The target is a tetratricopeptide TPR_2 repeat-containing protein from Cyanophyceae.

Target sequence: MTNYDTTAKAELLYYQGNVNARSGLFEDALSLYEQAIALDGNNPMYYNNRSAALKRLGRFQDAIKQYEEIVQKFPDYGKAFLSIASTSIETGDYQGAVSSYRRFFEAYKKGDFTFNPIVGGINQSVYGDDLLETALITSINYLSEEQKRLAMQAFVEAQP

Starting minibinder sequence: SEAEEIIEELQETLDLLIEAVKNADFDADEDDDDFDTDFNNDDIYYIFAILRYLKVLSIRLIEVLAEEQ

Predicted structure:
Amino acid sequence: MTNYDTTAKAELLYYQGNVNARSGLFEDALSLYEQAIALDGNNPMYYNNRSAALKRLGRFQDAIKQYEEIVQKFPDYGKAFLSIASTSIETGDYQGAVSSYRRFFEAYKKGDFTFNPIVGGINQSVYGDDLLETALITSINYLSEEQKRLAMQAFVEAQP
Amino acid sequence: SEAEEIIEELQETLDLLIEAVKNADFDADEDDDDFDTDFNNDDIYYIFAILRYLKVLSIRLIEVLAEEQ
Repeated sequence: MTNYDTTAKAELLYYQGNVNARSGLFEDALSLYEQAIALDGNNPMYYNNRSAALKRLGRFQDAIKQYEEIVQKFPDYGKAFLSIASTSIETGDYQGAVSSYRRFFEAYKKGDFTFNPIVGGINQSVYGDDLLETALITSINYLSEEQKRLAMQAFVEAQP
Repeated sequence: SEAEEIIEELQETLDLLIEAVKNADFDADEDDDDFDTDFNNDDIYYIFAILRYLKVLSIRLIEVLAEEQ
């Protein structure tokens, strides 16, 4: 089997996982993302969605561990830093959120984001450099109002 | 045999295509910001990924059958 064969299969498994996740079938989606990663370990979107599936299954510490793998392997994938921060707020780890927002700012300052930090198919803001605001808003949209306040407080505290 | 395995995978992948087309919801408006995807277009992306993989399997089958001669 050639690299093209395994990449094509990995992509199929990834999108099959996305369809299952949209239907709320997060355990099935998790398995499909893991299979995609086994065939092609170089796409941060596969890792991100594995982590997201773990999070939706309530496995928050597993999700954070997997997001940290993403930031080590793909340091220019800014969505992972935001996901760690929002998940940290969700689990009550305020200092973890501040730390992850700081790492996000460092990557952003370097101009190294090669992937959309908001959603895979969504481009940078049509309003020029509003990427930070849009990225933050989308990353915390699912949190409770009190959790959003804590996330915003952590985000402000993490500002350089 | 390798050819028989590829034929079986082609059959399974064709079944996925049939189901994906049947179940496609191009008007879906589900949004989940944790996932790095556009759920509104995921059915389209899935169908195209299936088509690409069918092409890969077909080419591999032809190569394997040529080698078995």

All structures and outcomes here are computed predictions, untested by experiment.

## Variant 1

With L16N, Y45I and Y46T, the binder is predicted to bind much more weakly, so the starting design remains the parent sequence. In the parent's second helix, Y45 and Y46 lie against target Y15, with Y46 also covering target Q16 and V19. Shrinking both rings may remove useful packing, but the variant cannot be placed reliably, and L16N could contribute.

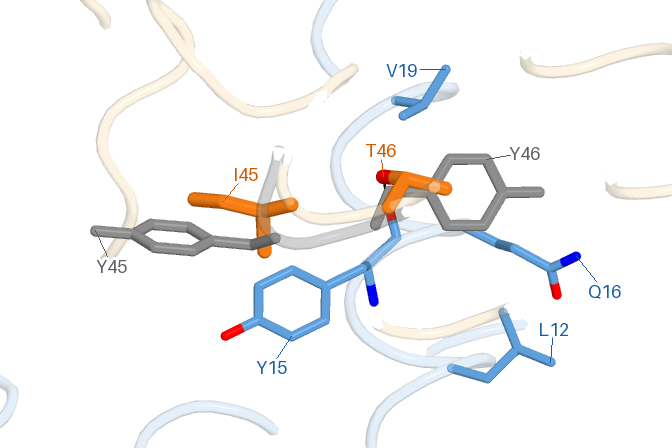
Y46T and Y45I, with old side chains gray, new ones orange, and target L12, Y15, Q16 and V19 blue. Only one of the repeated predictions is pictured each time, with dashes for its possible hydrogen bonds; a bond that most other predictions lack is treated as absent in the text.

## Variant 2

F39L with R52Y is predicted to bind more weakly and is dropped. In the parent, loop residue F39 rests on target N18, A21 and R22, while binder R52 forms a salt bridge with target E11. The new arrangement is uncertain, though a neutral tyrosine cannot replace that charge pair.

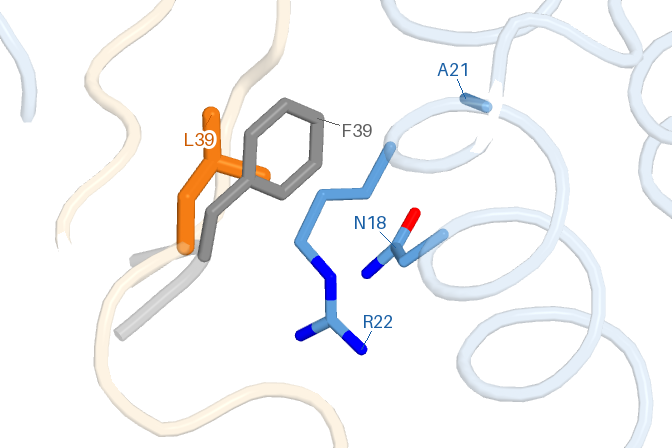
F39L beside target N18, A21 and R22.

## Variant 3

The pair E9V and D32S also weakens predicted binding, leaving the parent unchanged. Binder E9 pairs with target K9, and binder D32 with target R56. No dependable model of the new complex emerges, but losing both negative charges is a plausible cause.

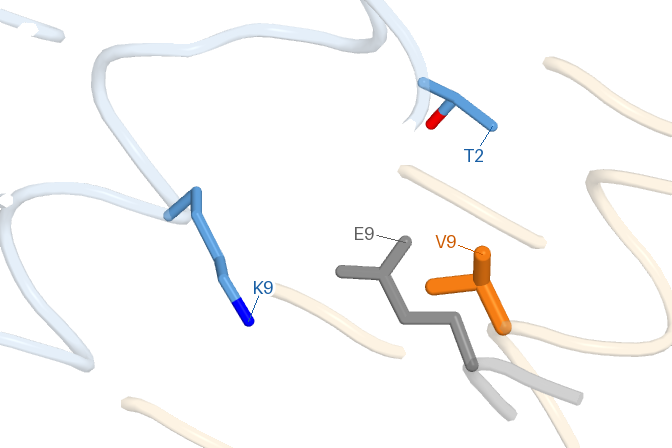
E9V near target T2 and K9.

## Variant 4

V56A leaves predicted binding about the same and is not kept. The valine, on the binder's second helix, touches target Y4 and D5, whereas alanine reaches only D5. The extra bulk seems to contribute little.

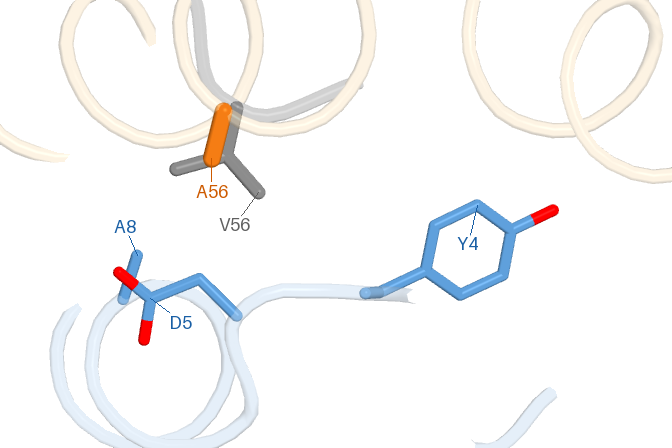
V56A with target Y4, D5 and A8.

## Variant 5

The T13I variant is predicted to bind about as tightly as the parent, which stays. On the binder's first helix, isoleucine settles against target L12, which threonine only grazes. This hydrophobic gain may be offset by binder A49 losing contact with target E11.

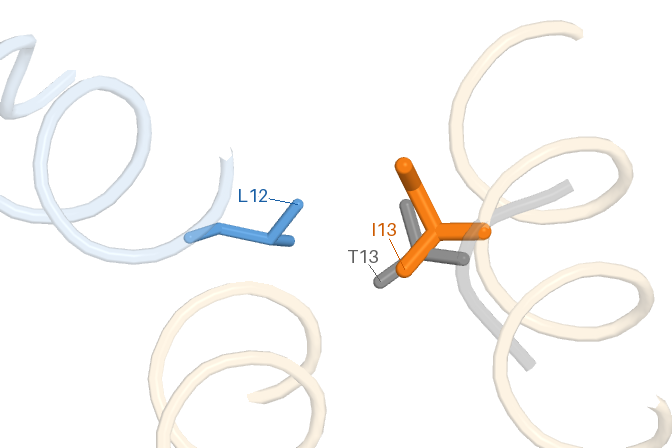
T13I next to target L12.

## Variant 6

Carrying D36E and Y45G, the binder is predicted to bind more tightly and becomes the parent sequence. Loop residue E36 keeps the aspartate's backbone hydrogen bonds to target Y14 and N49 and its hydrogen bond to Y77. Glycine gives up most of the packing on target Y15, and binder T37 and F39 lose contact with target N18. The longer acid may sit better beside target K79, but the contacts do not explain the gain, and neither substitution is tested alone.

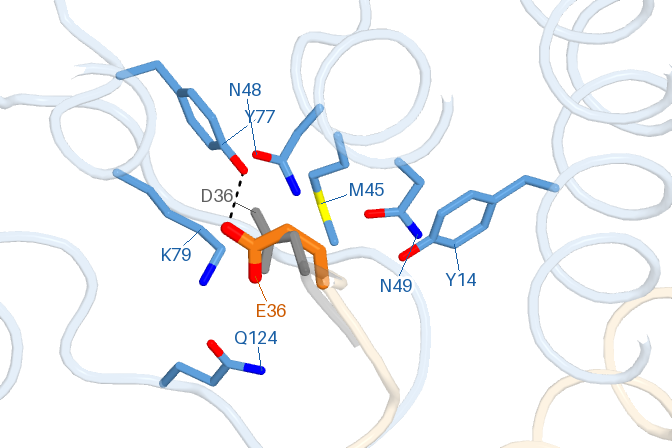
D36E among target Y14, M45, N49, Y77 and K79.

## Variant 7

R60H makes little difference to predicted binding and is set aside. Binder R60 only brushes target Y4 and D5, while histidine forms a hydrogen bond with D5. A new hydrogen bond can be worth little when it merely replaces bonds to water.

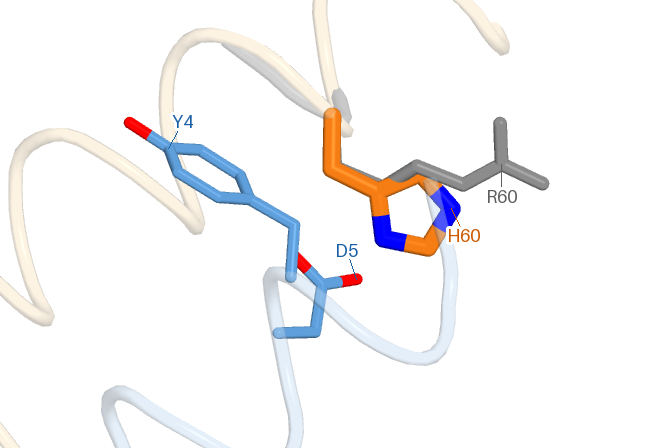
R60H beside target Y4 and D5.

## Variant 8

With E36K, the binder is predicted to bind more weakly, so glutamate stays. The backbone hydrogen bonds to target Y14 and N49 survive, but the bond to Y77 and the packing against it disappear. Lysine also brings a positive charge near target K79, which probably repels it.

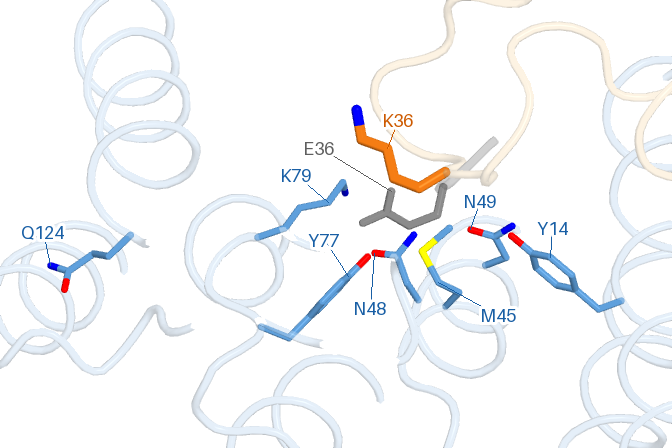
E36K among target Y14, M45, N49, Y77 and K79.

## Variant 9

The Y46L variant is predicted to bind more tightly and takes over as the parent sequence. Leucine retains the tyrosine's contacts with target Y15 and Q16 but, in this model, not V19. A compact hydrophobic side chain that favors helices may fit better here, although no added contact accounts for the improvement.

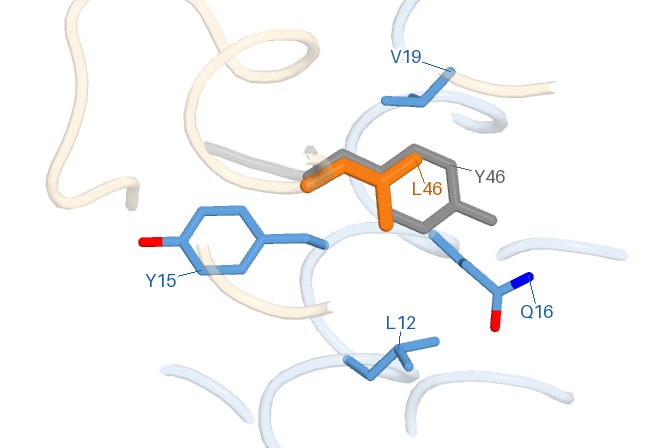
Y46L facing target L12, Y15, Q16 and V19.

## Variant 10

F35Q with F39M is predicted to bind far more weakly and is discarded. In the parent's loop, F35 fills a pocket lined by target A21, F26, Y33, N49, A52, A53 and R56, while F39 now leans on target Y15. Polar glutamine probably suits that largely hydrophobic pocket poorly. However, the variant has no trustworthy placement, and F39M may share the blame.

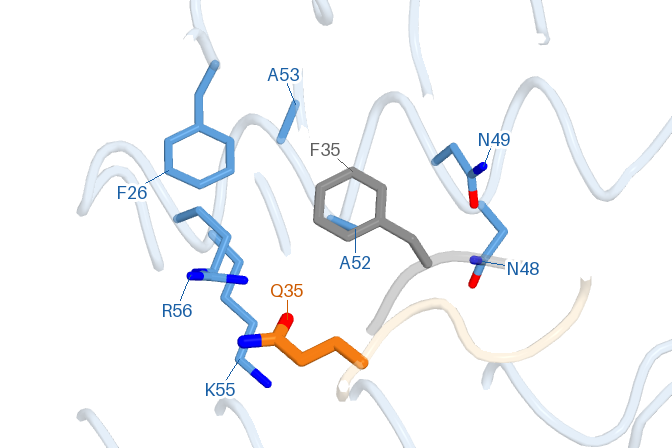
F35Q, laid onto the earlier design's pose, with target F26, N49, A52, A53 and R56.

## Variant 11

Tried on the current parent, R60H is predicted to bind more weakly and is not adopted. Arginine now skims target T2, whereas histidine lies against target Y4, and binder A49 loses its contact with target Y15. The contrast with variant 7 suggests that a substitution's effect depends on the surrounding sequence.

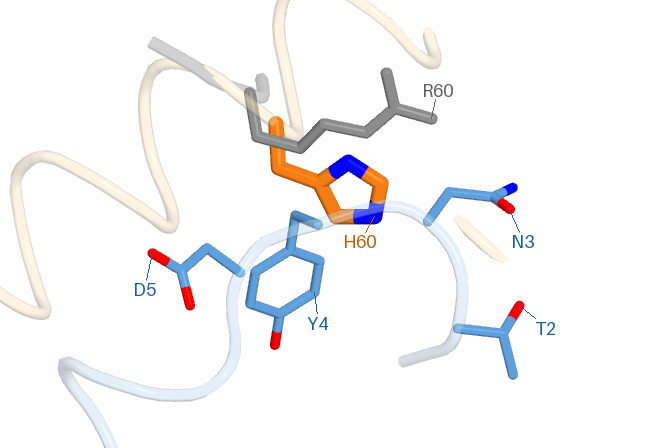
R60H near target T2, N3, Y4 and D5.

## Variant 12

Y53L and V56N together weaken predicted binding, and the parent stands. Binder Y53 spans target A8, K9 and L12, but leucine reaches only A8. Binder N56 meets target Y4, and binder D38 gains a hydrogen bond to target Y15. These additions may not repay the loss of the broad ring, though the two substitutions cannot be separated.

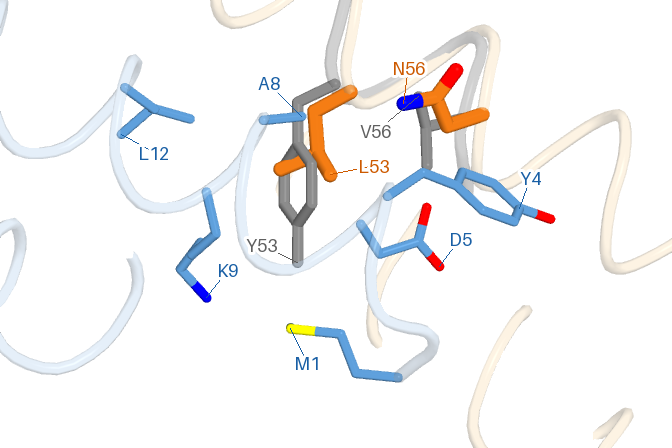
Y53L and V56N with target Y4, D5, A8, K9 and L12.

## Variant 13

Combining E30N, D33P and V56A gives a binder predicted to bind more tightly, and all three enter the parent sequence. P33 keeps the backbone hydrogen bond to target K79 and adds packing on target T138. A56 sits against target Y4 and D5, which valine had by now only grazed, while N30 gives up a salt bridge to target R22. Proline may usefully stiffen the loop, but the credit belongs to the set.

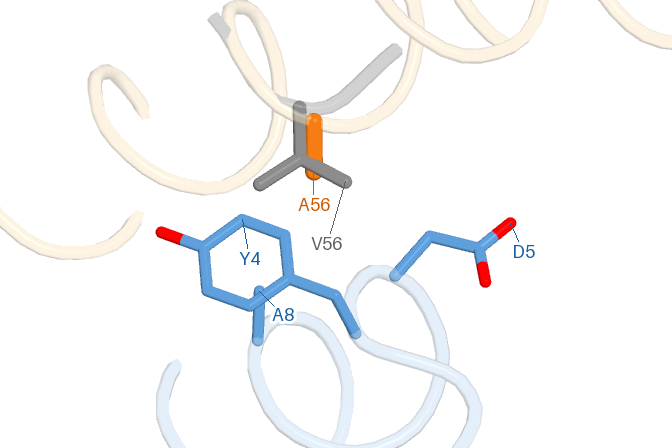
V56A beside target Y4, D5 and A8.

## Variant 14

The A49Y variant is predicted to bind more weakly, so alanine stays. Binder A49 nestles among target E11, L12 and Y15, and tyrosine loses the L12 contact. The binder's loop gains hydrogen bonds to target Y15, but P33 leaves target T138 and D42 loses its hydrogen bond to target N18. A large ring in this small space probably displaces its neighbors.

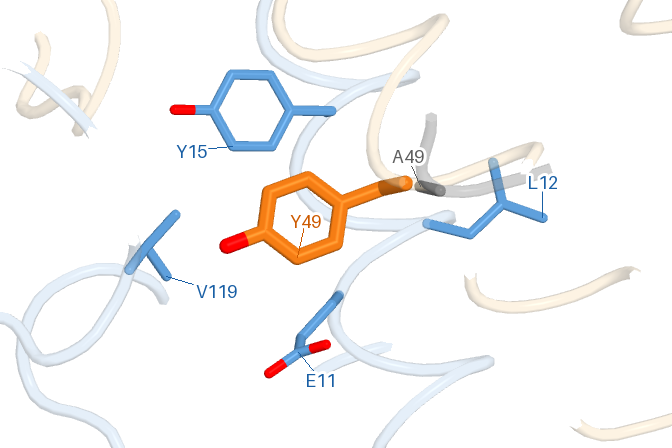
A49Y among target E11, L12, Y15 and V119.

## Variant 15

With E36L, D43L and A56T, the binder is predicted to bind much more weakly, and none is kept. L36 packs more widely than glutamate but loses the hydrogen bond to target Y77 and the parent's salt bridge to target K79. L43 forfeits the salt bridge to target R22, and T56 only brushes the target. Added hydrophobic contact seems a poor exchange for these charge pairs.

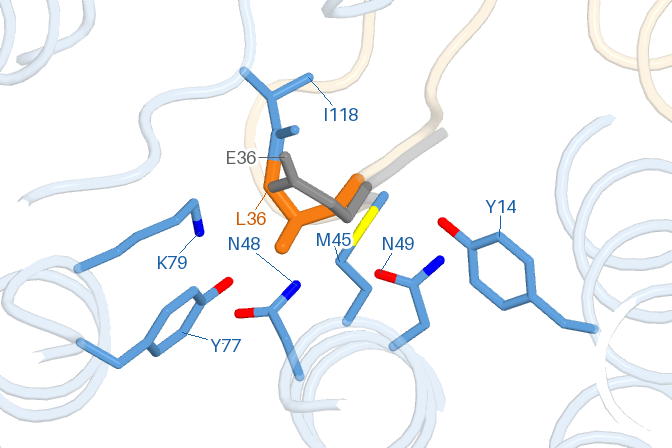
E36L among target M45, N48, Y77, K79 and I118.

## Variant 16

Predicted binding is essentially unchanged by L16H, and leucine is retained. Both side chains rest on target L12 from the binder's first helix, and histidine adds a hydrogen bond to target Q16. The cost of partly burying a polar ring may cancel that benefit.

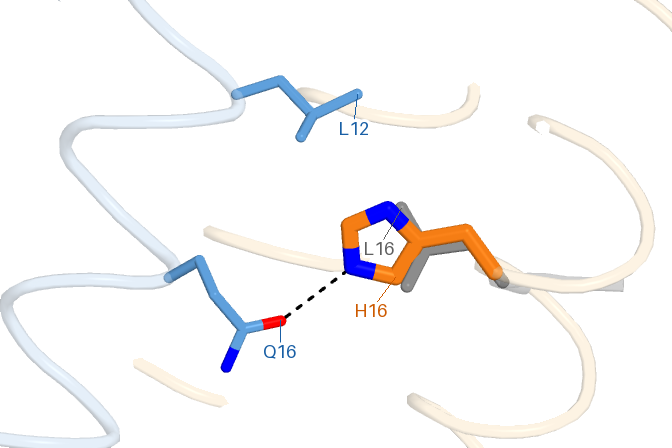
L16H next to target L12 and Q16.

## Variant 17

E9D with A56L is predicted to bind about as tightly as the parent and is not carried forward. The shorter D9 loses the salt bridge to target K9, and L56 makes only glancing contact with target D5 and A8. Binder L16 gains packing on target Q16, which may compensate.

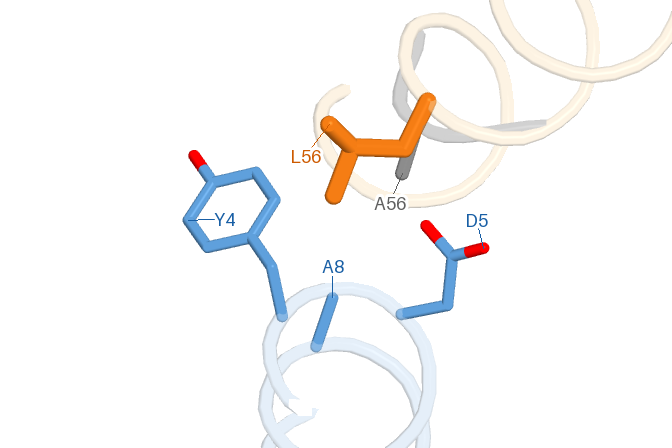
A56L near target Y4, D5 and A8.

## Variant 18

The variant bearing F35Y, N41E and G45D is predicted to bind more weakly and is dropped. Y35 forms a hydrogen bond to the backbone of target A53 but loses contact with F26 and R56. D45 meets target Y15, and E41 finds no lasting partner. Despite new loop contacts elsewhere, binder D34 and E36 lose their salt bridges to target R56 and K79. The added hydroxyl may shift the loop, although the other substitutions could also matter.

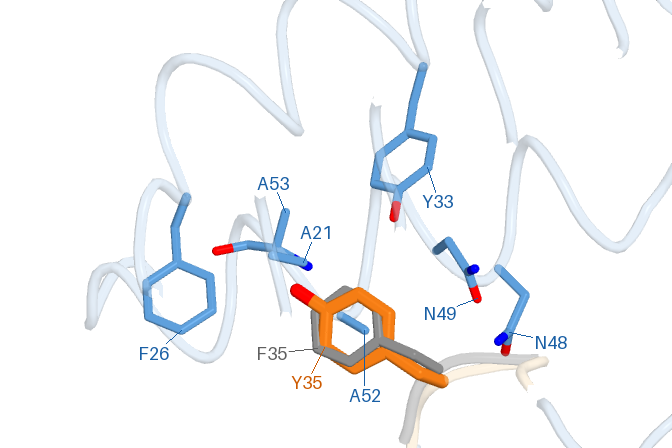
F35Y among target A21, F26, Y33, N49, A52 and A53.

## What the predictions favor

The best design is variant 13, which carries E30N, D33P, D36E, Y45G, Y46L and V56A and is predicted to bind far more tightly than the starting design.

Final sequence: SEAEEIIEELQETLDLLIEAVKNADFDADNDDPDFETDFNNDDIGLIFAILRYLKALSIRLIEVLAEEQ

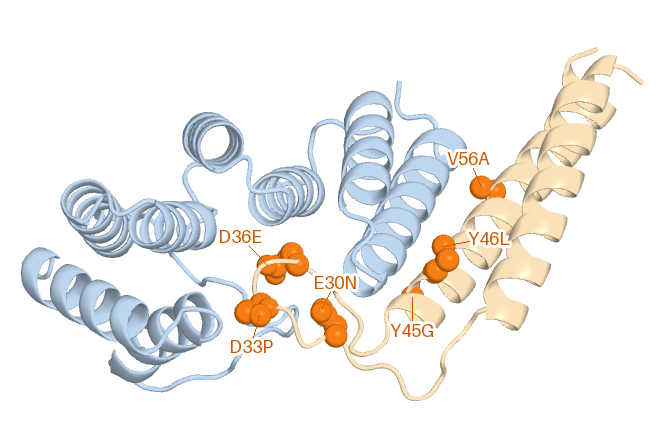
The final complex, with the target pale blue, the binder pale orange, and side chains that differ from the start as orange spheres.

In the binder's loop, the predictions favor phenylalanine at 35 for the pocket around target F26 and Y33, and glutamate at 36 for target Y77 and K79. Acids at 32 and 34 complement target K55 and R56, and proline fits between them.

Along the binder's second helix, they favor leucine at 46, a small residue at 49 and probably a broad aromatic ring at 53, together covering the target helix that carries A8, L12 and Y15. Binder D42, D43 and R52 supply polar partners for target N18, R22 and E11, respectively. Alanine suffices at 56, and the changes at 13 and 60 bring no gain.

The changes to avoid appear to be polar groups at binder position 35, positive charge at 36, bulk at 49 and the removal of several salt bridges at once. Extra contacts alone do not reliably make predicted binding tighter.